# Candidate mutations in a minibinder against a DUF6984 family protein

The most distinctive residue of this site is a glutamate on a β-strand, with an aspartate on another strand near enough that one binder side chain can reach both. The target is a DUF6984 family protein from the Rhizobium/Agrobacterium group, and the sequence shown may be one domain of it.

Target sequence: MPRGLTDDEKQLLKTLVGEGAPFFRDLETQIESCLVEEVPEGGLELKPIDGRRLEVSDTVLGSGSIYDVDDVPIIFDLLQYDGYIAKLLIEKADSSSIKRALNYREIRALGYGRGLSLER

The binder is a 77-residue minibinder.

Starting binder sequence: MTEEEYYEKIFKKVYELLKKFFKEKGLTPSEQVHIIRQLLKKFARIDPDLKKYFYKYVFKPLHDEIMEKLDKEEKKK

Predicted complex (target, then binder):
């Protein structure tokens, strides 16, 4: 059952990218209209129903990091496909299970990439 | 020399090379973290012990330095 993004989720996605991104206004429109499905592996699948295609080439629009209780980083990536936000990927760096409750406001934004062509 | 001491020696050199590369190319925090994540995944496919030592001597120190720098910038507000 798809749902809308919560206010905390909307703010997280904006924070991962940062207001300095040239596509930020178009990103906001997609976020406000987004349908969301939680996935069993963790993270979110995203389907905006409104907004213009983002003019971007990088799959990763923005990232963030927070430490788990065992001091291992948990990395958040906002992904796009074909100019539309598509996925919030959440991944612990050492592949162990995530042990803490995730407070989106504690996540440190790493910002958006500048088009360095890296695998996936 | 133990296996860990051997890999510590090698990966500390990799750490220094990556820091120089990141500085020379002017990579953003997101780009730096992406690169070290991809390297960690590649080592994990080869050998879990290589993953462990790369994480300990390369990934974690670089990631921590990035986070510490960002925290300092936040506190200047």
């Amino acid at each position: 059952m798809p749902r809308g993004l919560t206010d905390d989720e909307k703010q997280l996605l904006k924070t991962l990218v940062g207001e300095g991104a040239p596509f930020f206004r178009d990103l906001e429109t997609q976020i406000e209209s987004c349908l969301v499905e939680e996935v069993p592996e963790g993270g979110l699948e995203l389907k905006p129903i409104d907004g213009r295609r983002l003019e971007v080439s990088d799959t990763v629009l923005g990232s963030g990091s927070i430490y788990d209780v065992d001091d291992v980083p948990i990395i958040f990536d906002l992904l796009q496909y074909d100019g539309y936000i598509a996925k919030l990927l959440i991944e612990k760096a050492d592949s162990s299970s995530i042990k803490r409750a995730l407070n989106y406001r504690e996540i440190r934004a790493l910002g958006y990439g500048r088009g360095l062509s890296l695998e996936r | 020399m133990t296996e860990e001491e051997y890999y510590e020696k090698i990966f500390k050199k990799v750490y220094e090379l990556l820091k120089k590369f990141f500085k020379e190319k002017g990579l953003t925090p997101s780009e730096q973290v992406h690169i070290i994540r991809q390297l960690l995944k590649k080592f994990a496919r080869i050998d879990p012990d290589l993953k462990k030592y790369f994480y300990k001597y390369v990934f974690k120190p670089l990631h921590d330095e990035i986070m510490e720098k960002l925290d300092k910038e936040e506190k200047k507000k």

The glutamate is target Glu91 and the aspartate is target Asp77. In the starting model, binder Arg37, in helix 2, formed salt bridges with both. Around them lay nonpolar target residues, including Pro73, Ile75, Ala93 and Leu110, while target Arg108 and Arg114 added positive charge. Helix 2 and helix 3 of the binder supplied most of the contacts, helped by the loop before helix 2.

The structures and the outcomes below were all computed: each outcome is a predicted shift in binding, not a laboratory result, and whether any of these designs truly binds is unknown. Each candidate was compared with the best design so far, which at first was the starting binder.

1. The first candidate changed Lys25 to Glu in helix 1 of the binder. It underperformed the best design so far in silico, so the mutation was dropped. Neither Lys25 nor Glu25 held a steady contact with the target. The binder did shift in the model, however, and Ser30 lost its backbone hydrogen bond and packing with target Leu110, while Glu31 lost its hydrogen bond to the backbone of target Arg114. The effect was probably indirect, through that shift, but the contacts do not show how the charge change caused it.

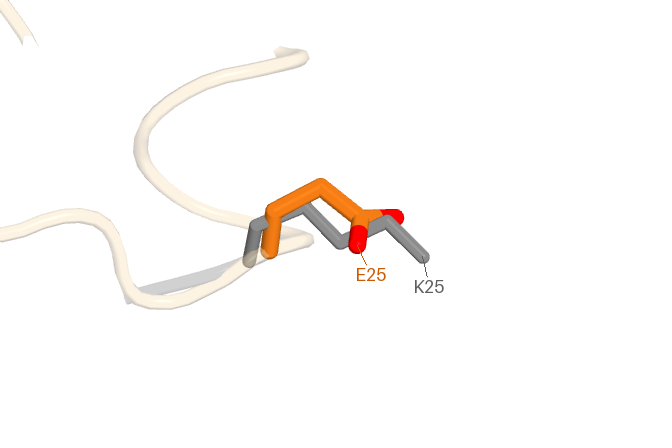
Lys25 to Glu, with the old side chain in gray and the new one in orange; target residues are blue in these close-ups, but none lies close enough to be drawn here. Dashes in these pictures mark polar contacts in a single prediction; only those that persist from model to model count as bonds in the text.

2. The next candidate changed Leu27 to Asp, in the loop before helix 2. The calculation disfavored it, and Leu27 stayed. Leu27 had made only slight contact with target Arg114, and Asp27 made no steady contact at all. Elsewhere, Tyr55 gained packing on target Ala93 and Asp94, but Ser30 lost its backbone hydrogen bond with target Leu110. Losing a nonpolar side chain may have contributed, though the contacts explain the result only in part.

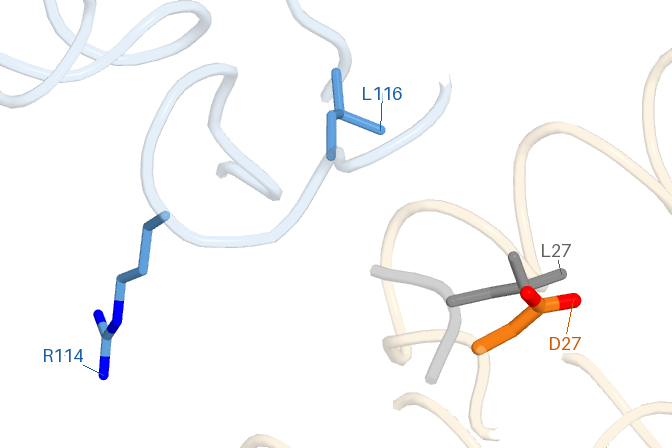
Leu27 to Asp, shown with target Arg114 and Leu116.

3. Two mutations in helix 2 came together here: Ile35 to Trp and Arg37 to Asp. The pair was inferior by the score and was not carried forward. Ile35 had packed on target Leu116; Trp35 kept that contact, reached target Leu118, and hydrogen-bonded to the backbone of Leu116. Arg37 had packed on target Ile75 and bridged Asp77 and Glu91, whereas Asp37 placed a negative charge near Asp77. That repulsion is a likely contributor, but the pair was not separated.

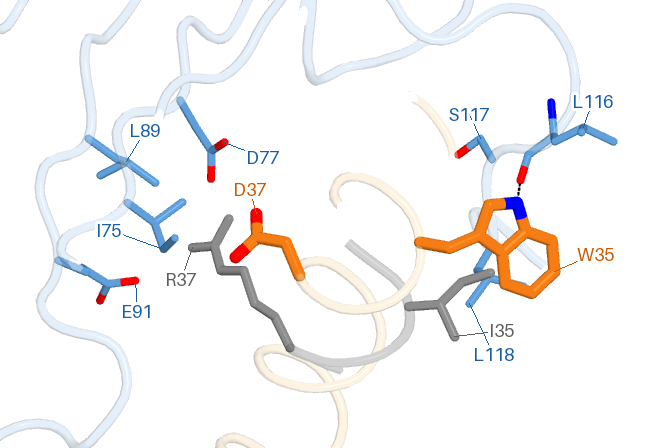
Ile35 to Trp and Arg37 to Asp, shown with target Ile75, Asp77, Leu89, Glu91, Leu116, Ser117 and Leu118.

4. This candidate changed Lys41 to Glu, further along helix 2. Predicted affinity decreased, so Lys41 was retained. Lys41 had formed a salt bridge with target Glu91, and Glu41 had no steady partner. Contacts also disappeared elsewhere: Glu31 no longer packed on target Leu116, nor His34 on target Leu118. The lost charge pair may have mattered, but the contacts cannot separate it from these other losses.

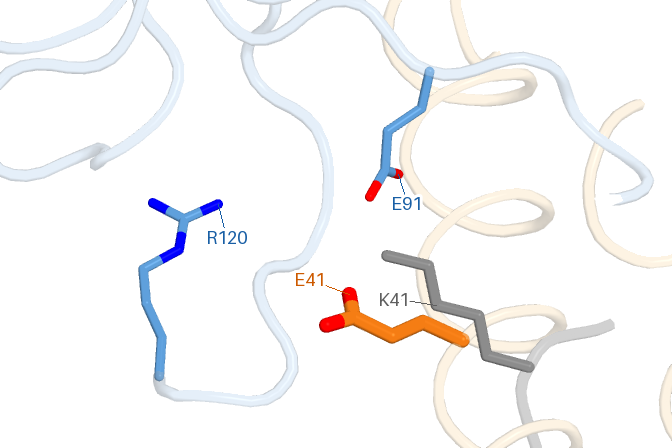
Lys41 to Glu, shown with target Glu91 and Arg120.

5. Helix 3 received two mutations, Phe59 to Ile and Asp71 to Phe. The combination was strongly disfavored by the calculation, and neither was kept. Phe59 had packed on target Pro73 and Ala93, while Ile59 only grazed Ala93. Asp71 had formed a salt bridge with target Arg108, which Phe71 met only lightly. Lys51 also lost its contacts with target Asp94. The smaller side chain at 59 and the missing charge at 71 both fit the large drop, but their shares are unknown.

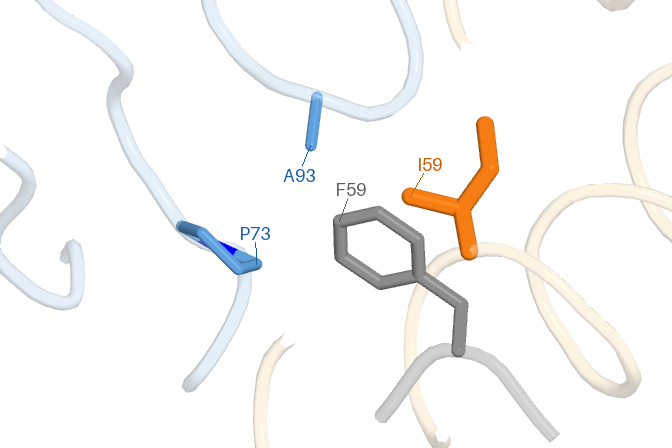
Phe59 to Ile, shown with target Pro73 and Ala93.

6. Here Ile66 became Leu, also in helix 3. The score was essentially unchanged, so the best design so far stayed as it was. Ile66 had made marginal contact with target Leu110, and Leu66 made none that was steady. A swap between two nonpolar side chains of similar size, at a position with so little contact, would be expected to matter little.

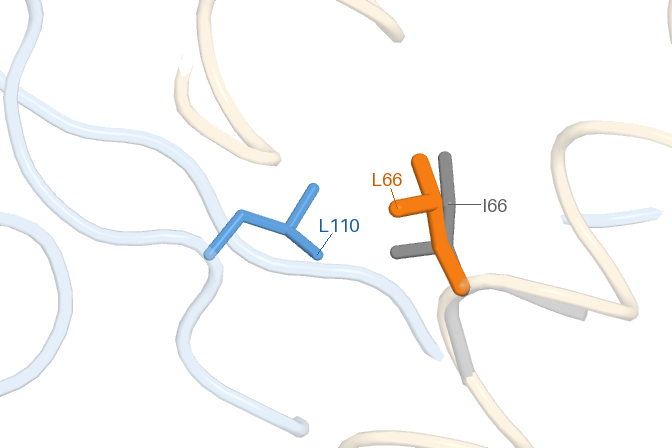
Ile66 to Leu, shown with target Leu110.

7. Arg37 to Trp, in helix 2, was combined with Glu74 to Gln, near the end of helix 3. The candidate underperformed in silico, and both mutations were set aside. Trp37 packed on target Ile75, Glu91 and Ala93, but could not replace the salt bridges that Arg37 had made with Asp77 and Glu91. Glu74 had bridged target Arg108, while the uncharged Gln74 scarcely met it. Lost charge pairing at one or both positions is a reasonable inference.

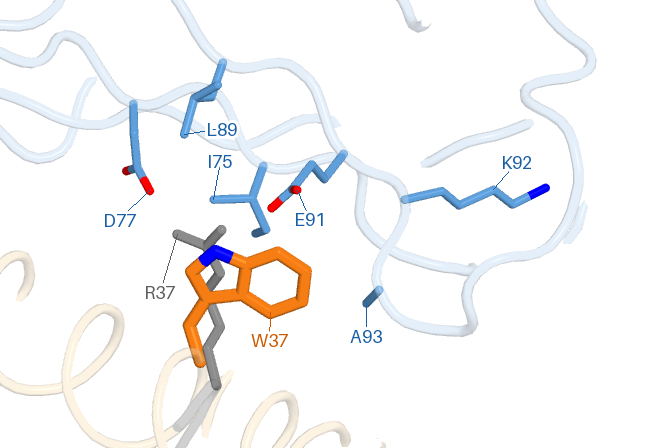
Arg37 to Trp, shown with target Ile75, Asp77, Leu89, Glu91, Lys92 and Ala93.

8. Two neighbors in helix 2 changed: His34 to Gln and Arg37 to Lys. The pair outperformed the best design so far in silico, and both mutations were carried forward. His34 had packed on target Leu118, whereas Gln34 packed on target Val60. Lys37 gave up the packing of Arg37 on target Ile75 but kept the salt bridges with Asp77 and Glu91. Preserving the positive charge probably helped the design tolerate the change at 37, but which mutation brought the gain was not resolved.

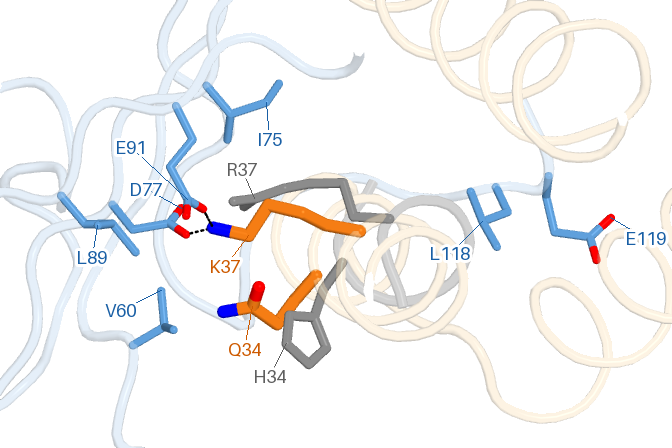
His34 to Gln and Arg37 to Lys, shown with target Val60, Ile75, Asp77, Leu89, Glu91, Leu118 and Glu119.

9. Added to that new best design, Lys69 to Trp altered helix 3. The calculation saw no real difference, and Lys69 remained. Neither side chain made steady contact with the target, although nearby Leu70 lost its packing on target Arg108. The bulk of tryptophan seems to have found nothing to cover at this position.

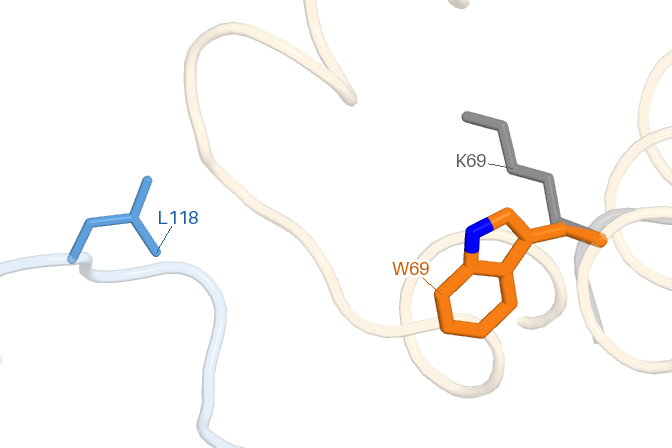
Lys69 to Trp, shown with target Leu118.

10. This candidate joined Leu27 to Trp, in the loop, with Lys60 to Glu, in helix 3. It was inferior by the score, and neither mutation was retained. Trp27 gained packing on target Leu116. Lys60 had packed on target Asp71 and Pro73 and formed a salt bridge with Asp71, and Glu60 kept none of this. Reversing the charge opposite an aspartate is a plausible cause, but the mutation at 27 was not tested apart from it.

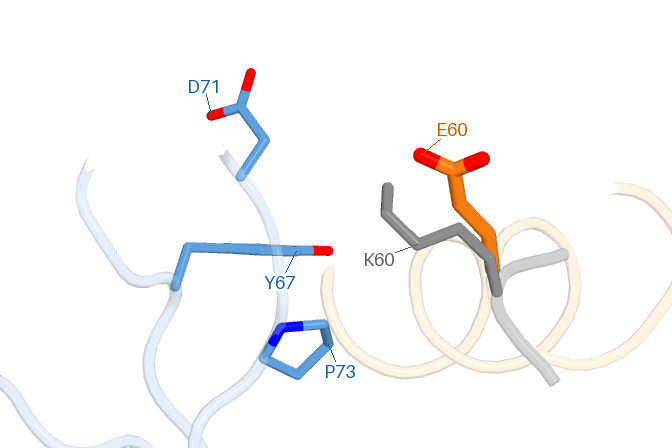
Lys60 to Glu, shown with target Tyr67, Asp71 and Pro73.

11. Gln34 was returned to His in helix 2, together with Asp64 to Phe in helix 3. Predicted affinity went down, so Gln34 and Asp64 both stayed. Gln34 had packed on target Val60, which His34 met only weakly. Asp64 had hydrogen-bonded to target Tyr67, and Phe64 was left with a slight contact there. Lys60 also lost its contacts with target Asp71 and Pro73. Phenylalanine's side chain cannot hydrogen-bond as aspartate's can, which may be part of the reason.

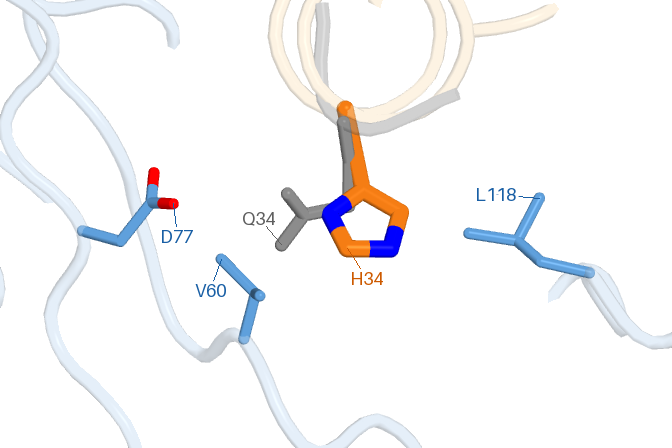
Gln34 to His, shown with target Val60, Asp77 and Leu118.

12. A single mutation, Ser30 to Phe, was made near the start of helix 2. The calculation favored it, and it was added to the best design so far. Ser30 had packed on target Leu110 and hydrogen-bonded to target Ser63 and to the backbone of Gly111. Phe30 packed across target Val60, Gly62, Ser63, Leu110, Gly111, Tyr112 and Gly113, and its backbone hydrogen-bonded with that of Leu110. The larger aromatic side chain probably helped by covering more of the surface. As the only change, it accounts for the predicted gain.

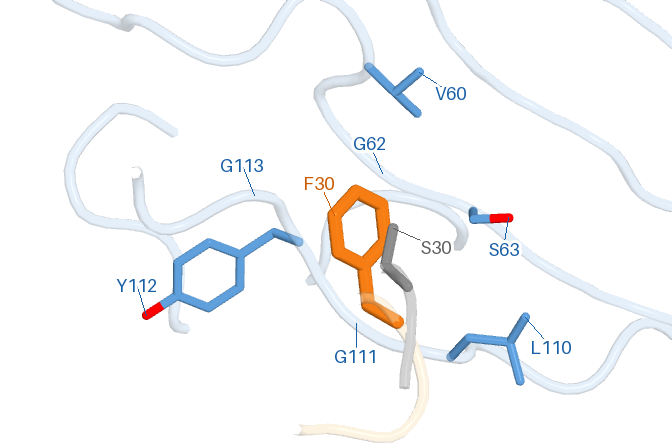
Ser30 to Phe, shown with target Val60, Gly62, Ser63, Leu110, Gly111, Tyr112 and Gly113.

13. Pro29 to Leu, at the start of helix 2, was paired with Glu74 to Leu in helix 3. The result fell far below the best design so far in silico, and both were rejected. Leu29 still packed on target Leu110, as Pro29 had, and Glu74 had no steady contact to lose in this design. The visible damage was next door, where Phe30 lost its backbone hydrogen bond with Leu110 and its packing on Tyr112 and Gly113. Proline restricts the backbone, so its removal may have disturbed Phe30, though the pair leaves this uncertain.

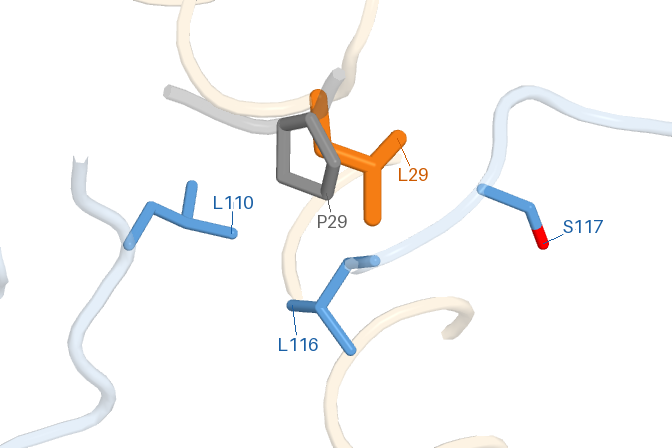
Pro29 to Leu, shown with target Leu110, Leu116 and Ser117.

14. Leu70 to Ile was a conservative change in helix 3. By the score it was level with the best design so far, and Leu70 was kept. Leu70 had packed on target Arg108, while Ile70 made faint contact with Arg108, Ala109 and Leu110. The two side chains are alike in size and polarity, which fits the flat result.

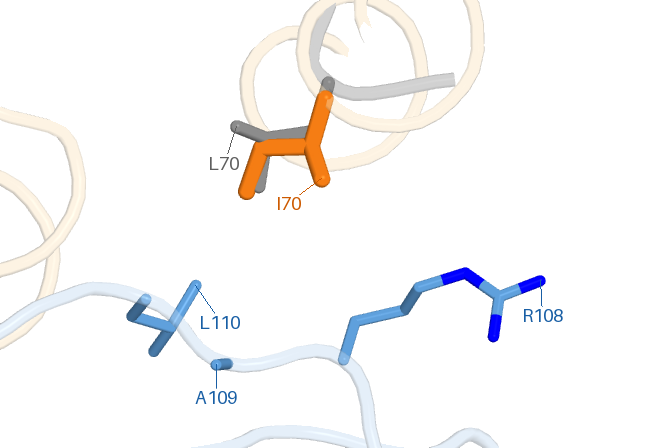
Leu70 to Ile, shown with target Arg108, Ala109 and Leu110.

15. Leu40 to Asp, in helix 2, and Tyr55 to Arg, in helix 3, were introduced together. Predicted affinity dropped sharply, and neither mutation was accepted. Leu40 had packed on target Ala93, and Tyr55 on target Val72, Pro73 and Ala93. The model could not place the altered binder reliably, so its new contacts cannot be read. Putting charges where nonpolar and aromatic side chains had met a nonpolar patch is a likely reason, with the two contributions unseparated.

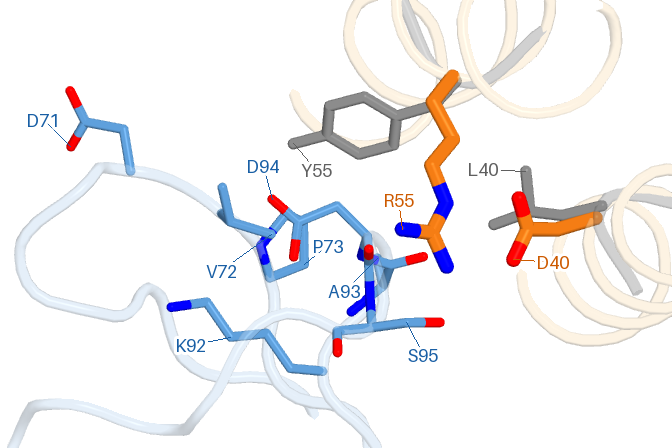
Leu40 to Asp and Tyr55 to Arg, laid onto the earlier design's pose, shown with target Asp71, Val72, Pro73, Lys92, Ala93, Asp94 and Ser95.

16. Lys41 to Glu was tried again, now alongside Phe30, Gln34 and Lys37. This time the predicted change was negligible, and Lys41 stayed. The salt bridge with target Glu91 gave way to two negative charges close together, yet Glu31 gained packing on target Arg114. That gain may have offset the loss, but the contacts do not prove it. The same mutation had scored worse in the starting binder, so its predicted effect depended on the surrounding design.

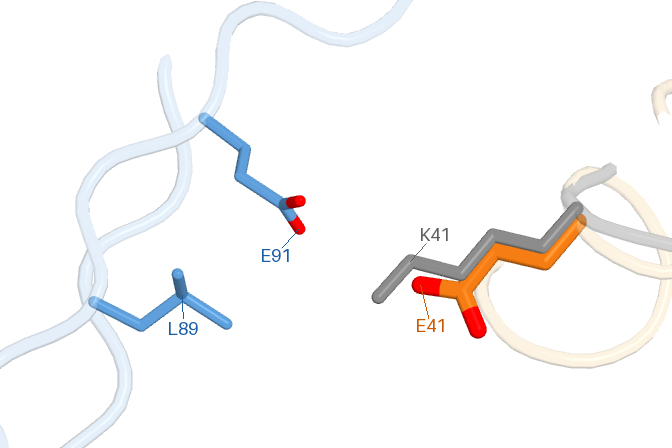
Lys41 to Glu, shown with target Leu89 and Glu91.

The overall best design was therefore the starting binder with Ser30 to Phe, His34 to Gln and Arg37 to Lys. It was far superior to the start by the score, with a confidently predicted interface.

Final binder sequence: MTEEEYYEKIFKKVYELLKKFFKEKGLTPFEQVQIIKQLLKKFARIDPDLKKYFYKYVFKPLHDEIMEKLDKEEKKK

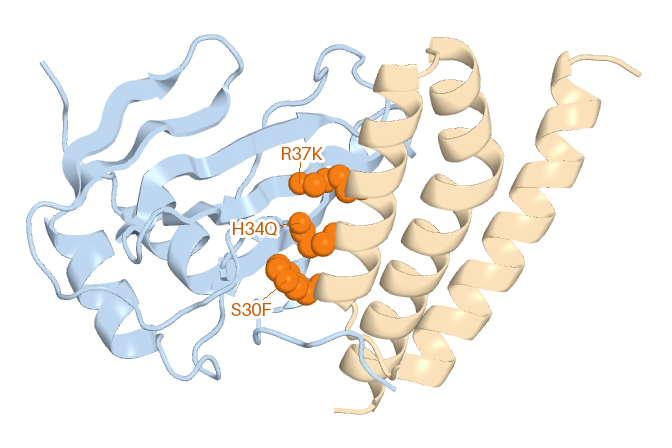
The whole final complex, with the target in pale blue, the binder in pale orange, and the side chains that differ from the start as orange spheres.

What this target wants, as far as the predictions show, is a binder that matches both its nonpolar patches and its charges. The clearest lesson was at binder position 30, where the calculation favored a large aromatic side chain against the surface from Val60 to Tyr112. Pro29 beside it appeared worth keeping, although its replacement was tested only with a second mutation.

At position 37 the predictions favored a positive charge facing Asp77 and Glu91. Asp and Trp there both appeared in weaker candidates, while Lys appeared in a stronger one, always with a partner mutation. Gln34 was favored in company too; in the final model it packed on Val60 and hydrogen-bonded to Asp77. Lys41 also paired with Glu91, but its importance varied with the design.

Leu40, Tyr55 and Phe59 covered the patch around Pro73 and Ala93, where the predictions favored nonpolar or aromatic side chains. Lys60 suited Asp71, Asp64 suited Tyr67, and Asp71 of the binder suited Arg108, though the evidence for each came from paired mutations. Leu27 was preferred to Asp. Positions 66, 69 and 70 tolerated the single changes tried, so they offered little leverage.

The changes to avoid, on this evidence, are negative charge facing Asp77 or Asp71, charged residues against the Pro73 and Ala93 patch, and mutations that disturb the start of helix 2.